Researcher: The target is the PTS glucose transporter subunit IIABC from Fannyhessea vaginae.

Target sequence: MKPKIVVACGTGVASSQIVAAKLMQFCSKHSFDVEIQCVSIKDLPCALKDAVAYVSLVKSSQYHDVPVINGIPFLTGKGARVELAHLTQILKDLNN

Starting minibinder: SGGAAEFAALMRGKRREFSRHFDRLAALARRGSAEARELRDAMRRPVREGFESVRRAFAEDDPELEEKLRRFLELQASFGERVDELEAQ

The two are predicted to dock like this:
């Protein structure tokens, strides 16, 4: 089973699609075989049940069953490297 | 640079998404929904100001760009949720 990364944004999909494209490009370049699922906030609780990471674009209170990555840097182009390093560590830790 | 083009594409996508919300409210208001008319009127300024704030922050390399963009995305989420609720009535 591929590890699943969830990206959520409000009722619009443009932001989550941009983030998902950047995450997929990064994962492909570094040979991480992942699934990336874009969902609305209302579908987030269900989507996170089998996710290894949540990439957050809006403030969500305290759903901490999975690691949370800040998605905003992928939209601004500032600080994305730090968030990708965190994602890399999460994916590497799955080998335990 | 590639960052400016990507940001412009993001802003164009957000403008289309907000326009769809306003169109949905206009349709509800034409059918007599006072709540849709009130929401449509109430959201015009915050949405316009949100676009202006984020665009200015990006153009000026404002250190608060991330927070301003997050607030704008939260505005979109709450606005869309209220539109969905009104349509479901």

Modeller: Every structure and outcome here is predicted, and none is measured.

Researcher: The binder's K14 hydrogen-bonds to target S15, and its L65 rests against target T76. What do K14Y and L65Y do together?

Modeller: The variant scores below the start. Both tyrosines keep those partners, but binder L10 loses target I18, perhaps because the rings shift the fit.

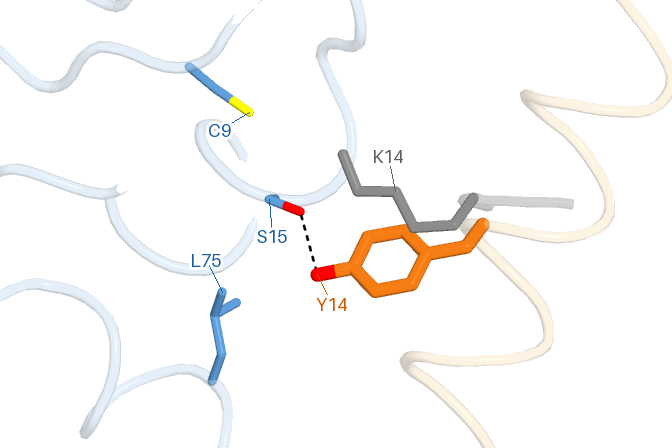
K14Y beside target C9, S15 and L75, with the old side chain gray, the new one orange and target residues blue. Each close-up shows one of several predicted models, with close polar atoms joined by dashes; the description keeps to bonds found in a majority of the models.

Researcher: In helix 3, E74 touches target V58 and hydrogen-bonds to the backbone of target K59. What about E74F?

Modeller: The predicted effect is negative. No reliable pose emerges, though a phenylalanine side chain cannot supply that hydrogen bond.

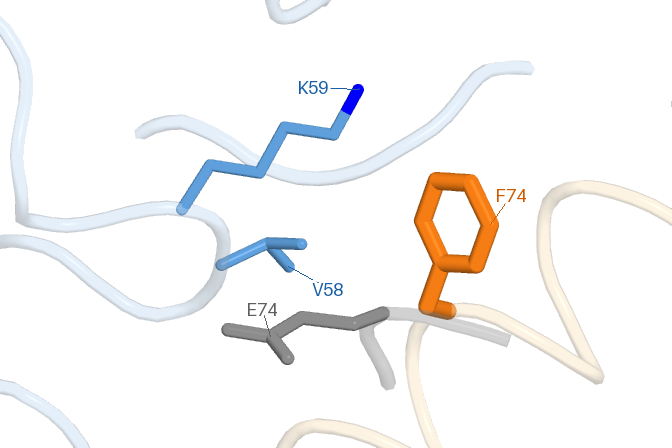
E74F with target V58 and K59.

Researcher: E17 meets target G12 and hydrogen-bonds to the V13 and A14 backbone, while L73 grazes target S15 and several hydrophobic residues. And E17V with L73M?

Modeller: They are predicted to impair binding. The pose is uncertain, but losing the carboxylate's hydrogen bonds is a plausible cause.

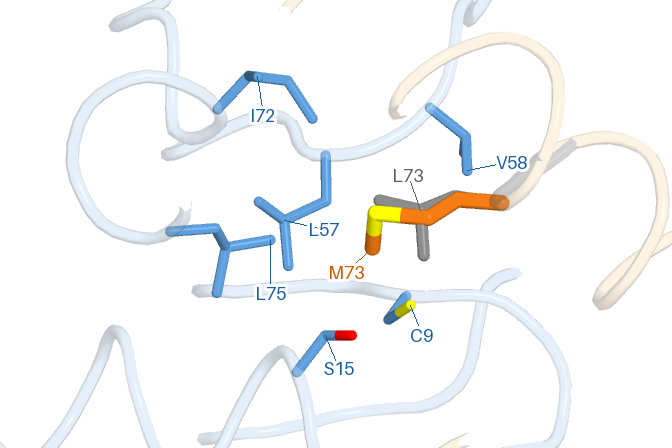
L73M overlaid on the earlier pose, near target S15, L57, V58 and I72.

Researcher: What about L65Y alone, beside target T76?

Modeller: It scores far below the start, with no dependable pose. Both variants containing Y65 suffer, suggesting the ring fits poorly there.

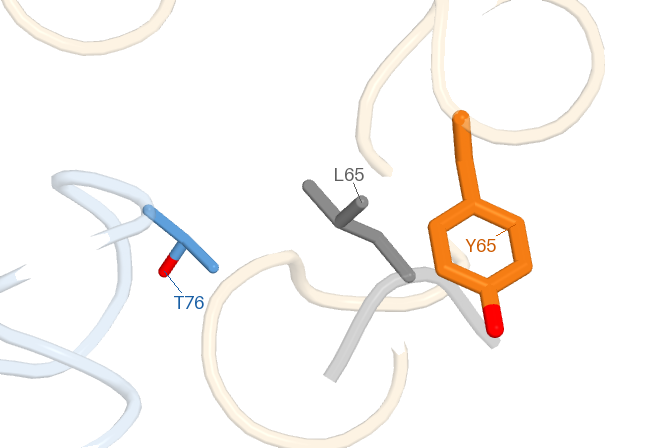
L65Y overlaid on the earlier pose, beside target T76.

Researcher: K14L replaces the lysine bonded to target S15. How does it fare?

Modeller: It is predicted to strengthen binding greatly and becomes the current lead. L14 only brushes target A14, but binder E6 gains packing against target I18 and K22, and binder F58 against target T76. Removing a charge that is costly to bury may let the binder settle closer.

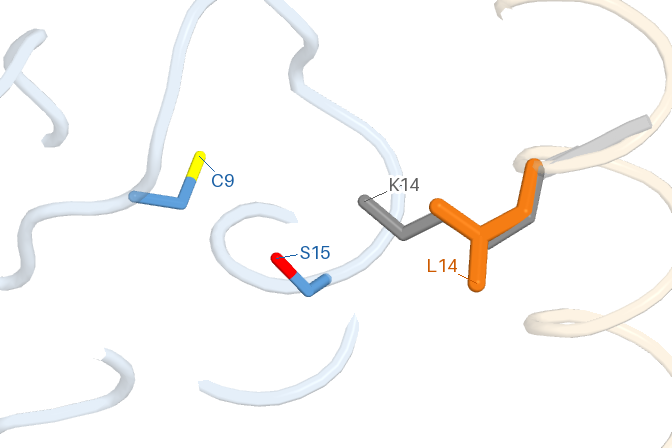
K14L with target C9 and S15.

Researcher: Q76 lightly touches target T11 and G12. What does Q76K do?

Modeller: The predicted effect is strongly negative. Lysine skims target C9, T11 and G12, and the packing just gained by binder E6 and F58 disappears. This loop may disfavor positive charge.

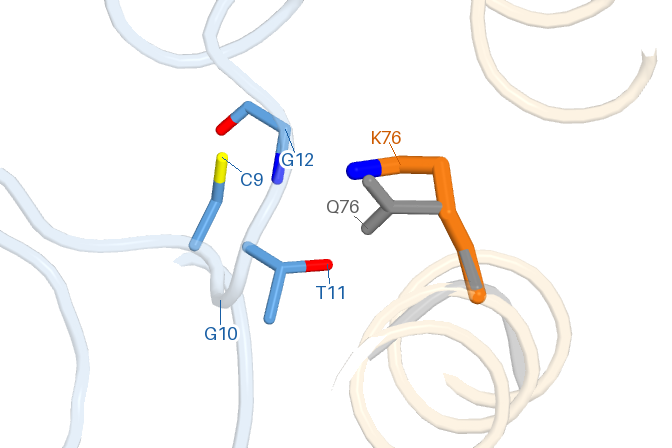
Q76K with target C9, G10, T11 and G12.

Researcher: F7 grazes target L75, and D61, in a binder loop, forms a salt bridge with target K78. And F7L with D61A?

Modeller: The pair scores below the current lead. L7 still grazes its partner, A61 has no steady one, and binder F58 and R70 lose target T76 and S56, respectively. The missing salt bridge may matter, but neither mutation is isolated.

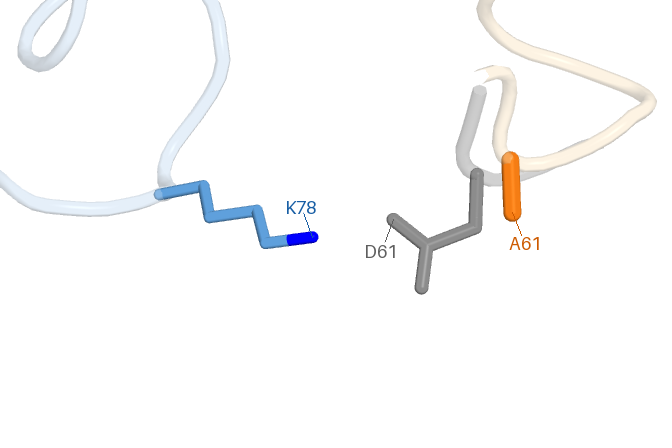
D61A with target K78.

Researcher: E17 holds the target's V13 and A14 backbone, and A77 lies against target G10. What about E17D with A77Q?

Modeller: This variant is predicted to improve binding, and both mutations carry forward. The same contacts persist, while binder H21 gains packing and Q76 a backbone hydrogen bond with target T11, although E6 and F58 lose packing. The shorter acid may draw the loop closer, or Q77 may contribute.

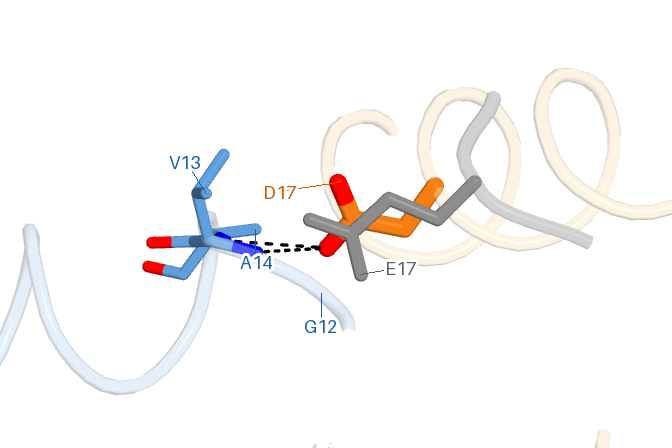
E17D with target G12, V13 and A14.

Researcher: E66 hydrogen-bonds to target N70 and touches target I72, and Q76 has that bond to target T11. How do E66V and Q76L fare?

Modeller: They are predicted to destabilize the complex severely. V66 lies against target I72 and T76, while L76 makes no lasting contact. Hydrophobic packing apparently cannot repay the lost hydrogen bonds.

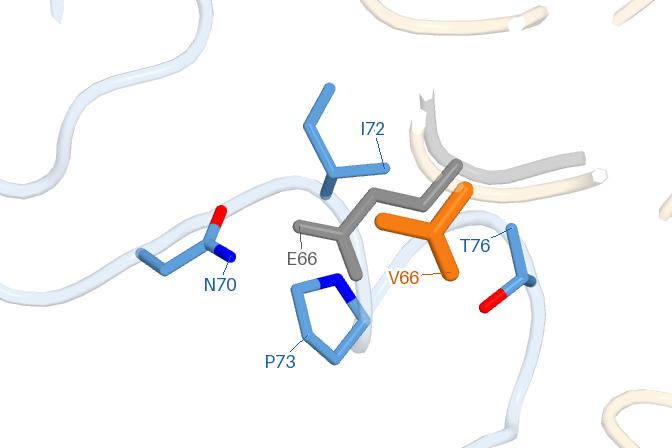
E66V with target N70, I72, P73 and T76.

Researcher: L14 brushes target A14, while E74 touches target V58 and K59 and bonds to the latter's backbone. And L14T with E74Y?

Modeller: Binding is predicted to weaken. Both new residues make only glancing contact, and the lost backbone bond may outweigh contacts gained elsewhere, consistent with E74F.

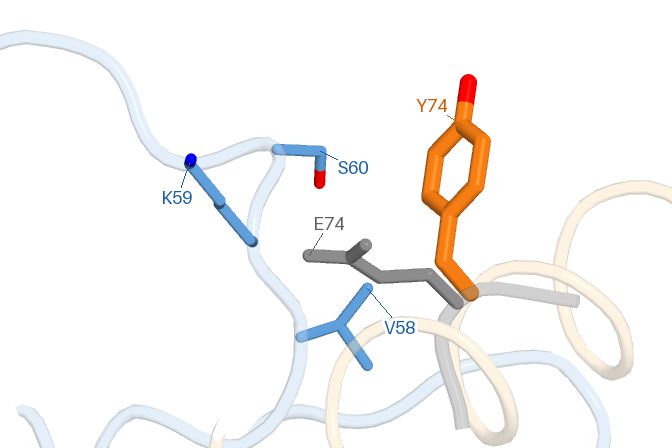
E74Y with target V58, K59 and S60.

Researcher: E66 contacts target N70 and I72, and D84 hardly reaches target T11. What do E66N and D84E do?

Modeller: The predicted effect is positive, making this the current lead. N66 nestles against target I72 and T76, hydrogen-bonding to T76 and the K78 backbone. E84 forms a salt bridge with target K42, and binder L65 gains target K78. An amide that can donate hydrogen bonds and a longer acid could each help.

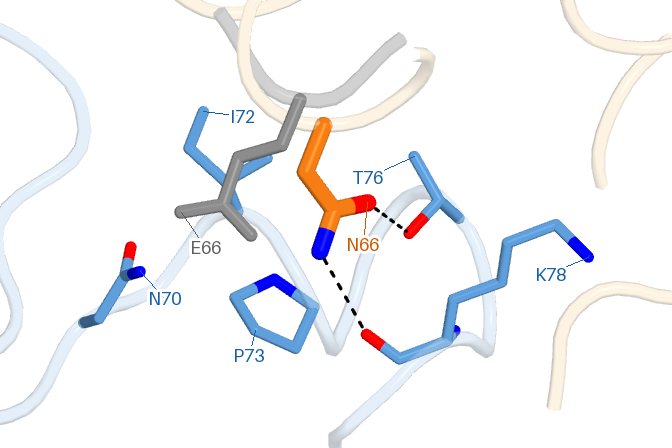
E66N with target N70, I72, P73, T76 and K78.

Researcher: S53, in helix 2, has no steady target contact, and R70 leans on target K59 and I72. What about S53A with R70Q?

Modeller: The variant scores level with the current lead, which stays. A53 remains unengaged, and Q70 keeps the packing. Binder E84 loses its salt bridge, suggesting that bridge is dispensable.

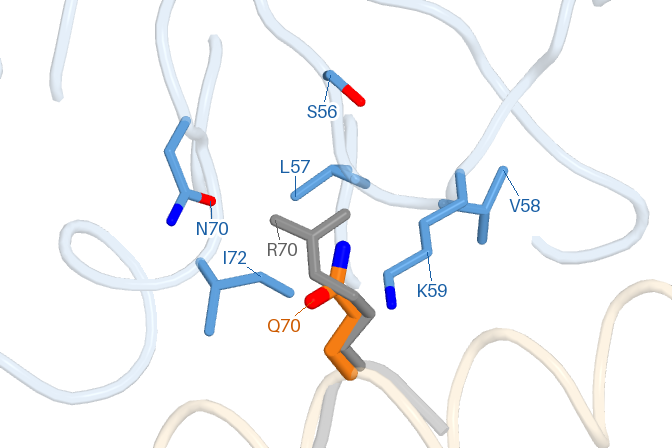
R70Q among target S56, K59, N70 and I72.

Researcher: L73 sits against target S15. And L73P?

Modeller: It is predicted to impair binding sharply. P73 meets target L57 instead, and binder L10 loses target S15. Despite new contacts nearby, proline probably distorts helix 3, since it lacks a backbone amide hydrogen.

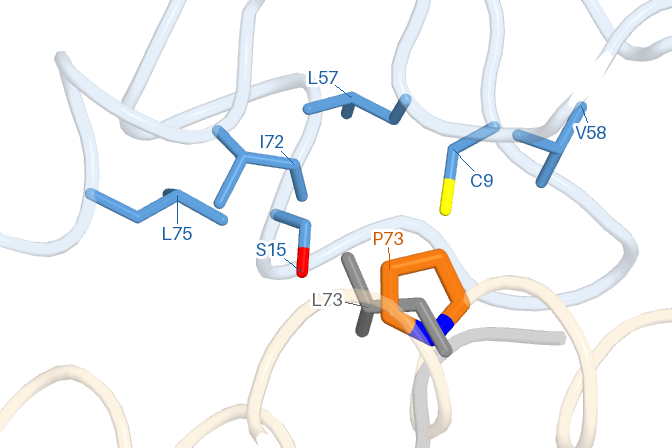
L73P among target S15, L57, V58 and I72.

Researcher: S1 skims target K22 and G77. What does S1D do?

Modeller: The predicted effect is neutral, and the mutation is not kept. D1 finds no steady partner, perhaps because the terminus is mobile.

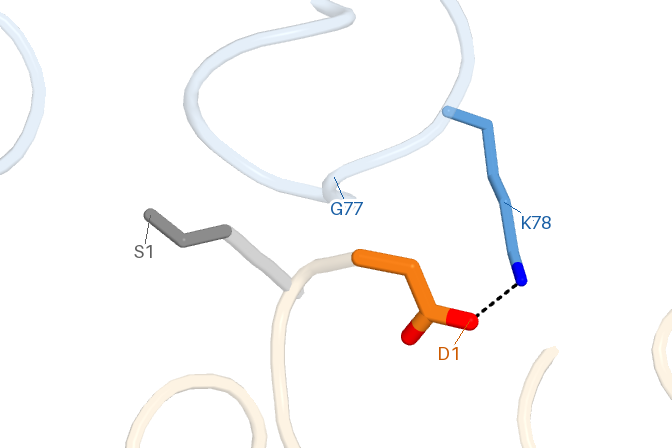
S1D near target G77 and K78, with the old binder overlaid on the new pose.

Researcher: G2 grazes target T76 and G77, and D17 bonds to the target's V13 and A14 backbone. How about G2N with D17M?

Modeller: That scores far below the current lead. N2 has no stable contact, and M17 touches target T11 and G12 without the backbone bonds, probably the main cost. Binder H21 and Q76 also lose contacts with target T11.

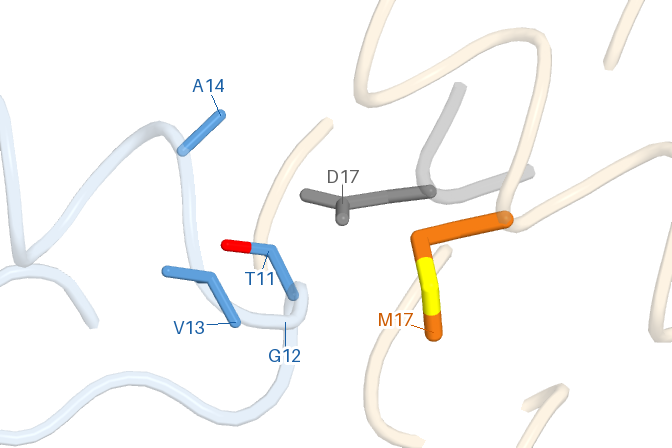
D17M with target T11, G12, V13 and A14.

Researcher: E6 forms a salt bridge with target K22, and R20 brushes target V13. And E6R with R20N?

Modeller: Predicted binding is about unchanged, so the current lead stands. N20 has no steady partner, and R6 rests on target I18, which may offset placing a like charge near target K22.

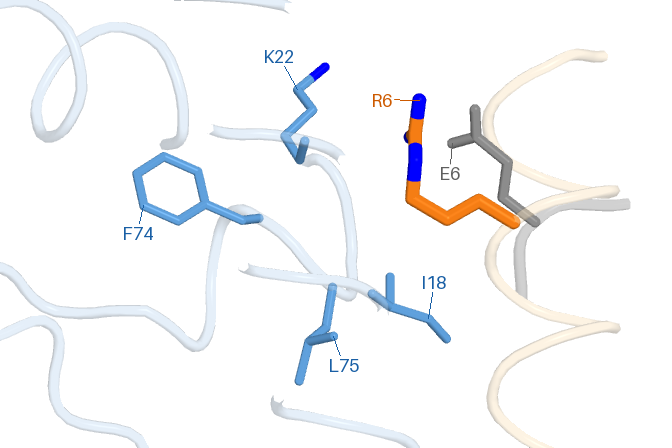
E6R with target I18, K22, F74 and L75.

Researcher: What about D17F with R70I, replacing the backbone-bonding acid and the arginine against target K59 and I72?

Modeller: The complex is predicted to be greatly destabilized. F17 keeps only target G12, I70 keeps only target I72, and binder H21 lets go of target T11. The ring may crowd the loop while supplying none of the acid's bonds.

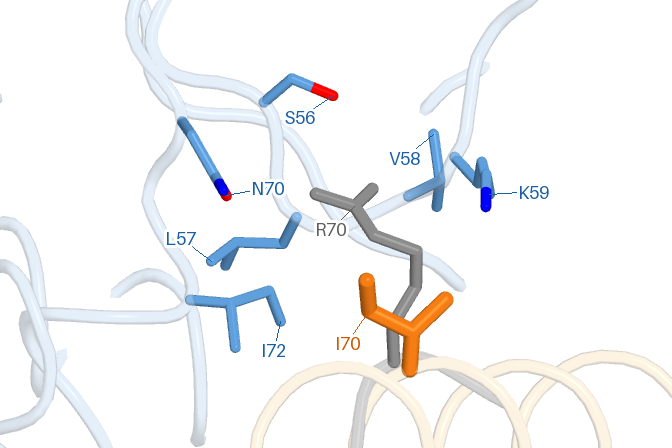
R70I among target S56, K59, N70 and I72.

Researcher: N66 bonds to target T76 and K78, and Q77 now touches target G10 and bonds to the T11 backbone. What do N66Q and Q77A do?

Modeller: Their predicted effect is strongly negative. Q66 retains its hydrogen bonds, but A77 keeps only the packing, and binder L65 loses target K78. Either the missing bond or the extra length at 66 could be responsible.

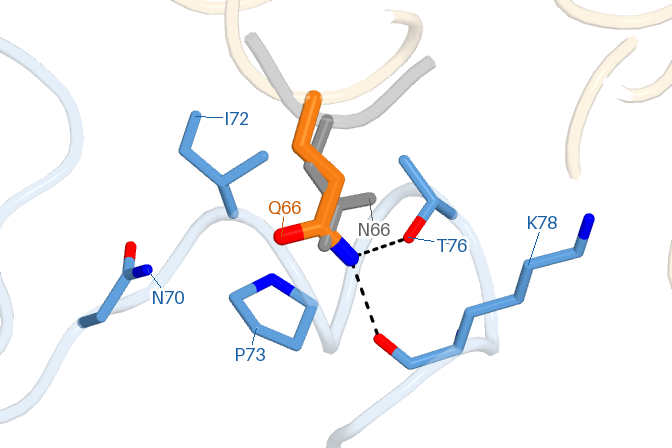
N66Q with target N70, I72, P73, T76 and K78.

Researcher: D17 grips the target's V13 and A14 backbone, and E84 pairs with target K42. And D17L with E84S?

Modeller: They are predicted to weaken binding greatly. L17 retains only target G12, S84 loses the salt bridge, and binder H21 and Q76 release target T11. The other variants at 17 point to the lost aspartate as the likelier cause.

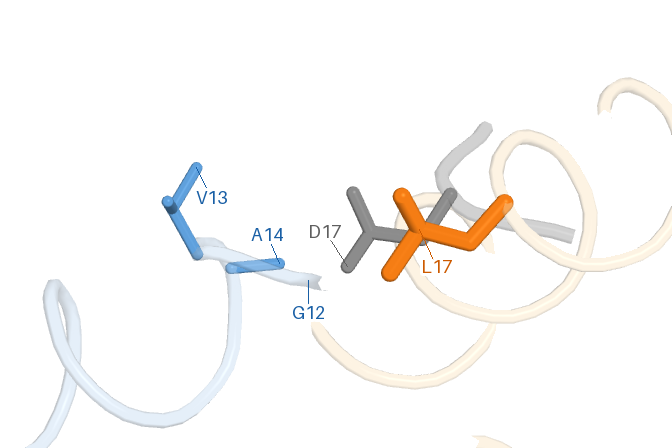
D17L with target G12, V13 and A14.

Researcher: Which design is best overall?

Modeller: The one carrying K14L, E17D, E66N, A77Q and D84E, which scores far above the start and has a confidently predicted interface.

Final sequence: SGGAAEFAALMRGLRRDFSRHFDRLAALARRGSAEARELRDAMRRPVREGFESVRRAFAEDDPELNEKLRRFLELQQSFGERVEELEAQ

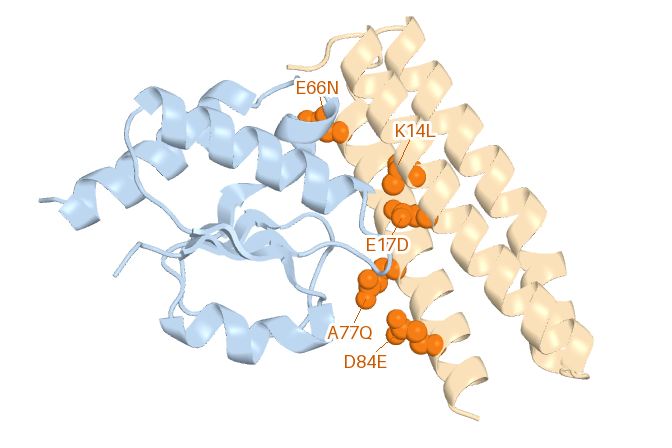
The final complex, with the target pale blue, the binder pale orange and mutated side chains as orange spheres.

Researcher: What does this target want from a binder?

Modeller: The predictions favor hydrogen bonds around the target's G10 to A14 stretch, from binder H21, Q76, Q77 and a short acid at 17, which probably suits backbone amides at the start of a target helix. They also favor a short amide at binder position 66, glutamate at 74 and leucine at 14, with L10, L65, L69 and L73 covering target S15, I18, I72, L75 and T76.

The salt bridges from binder E6 and E84 look negotiable, while that from D61 may matter more. The predictions disfavor hydrophobic residues at 17, aromatics at 65 or 74, lysine at 76 and proline at 73, though the evidence at 17 comes entirely from paired mutations.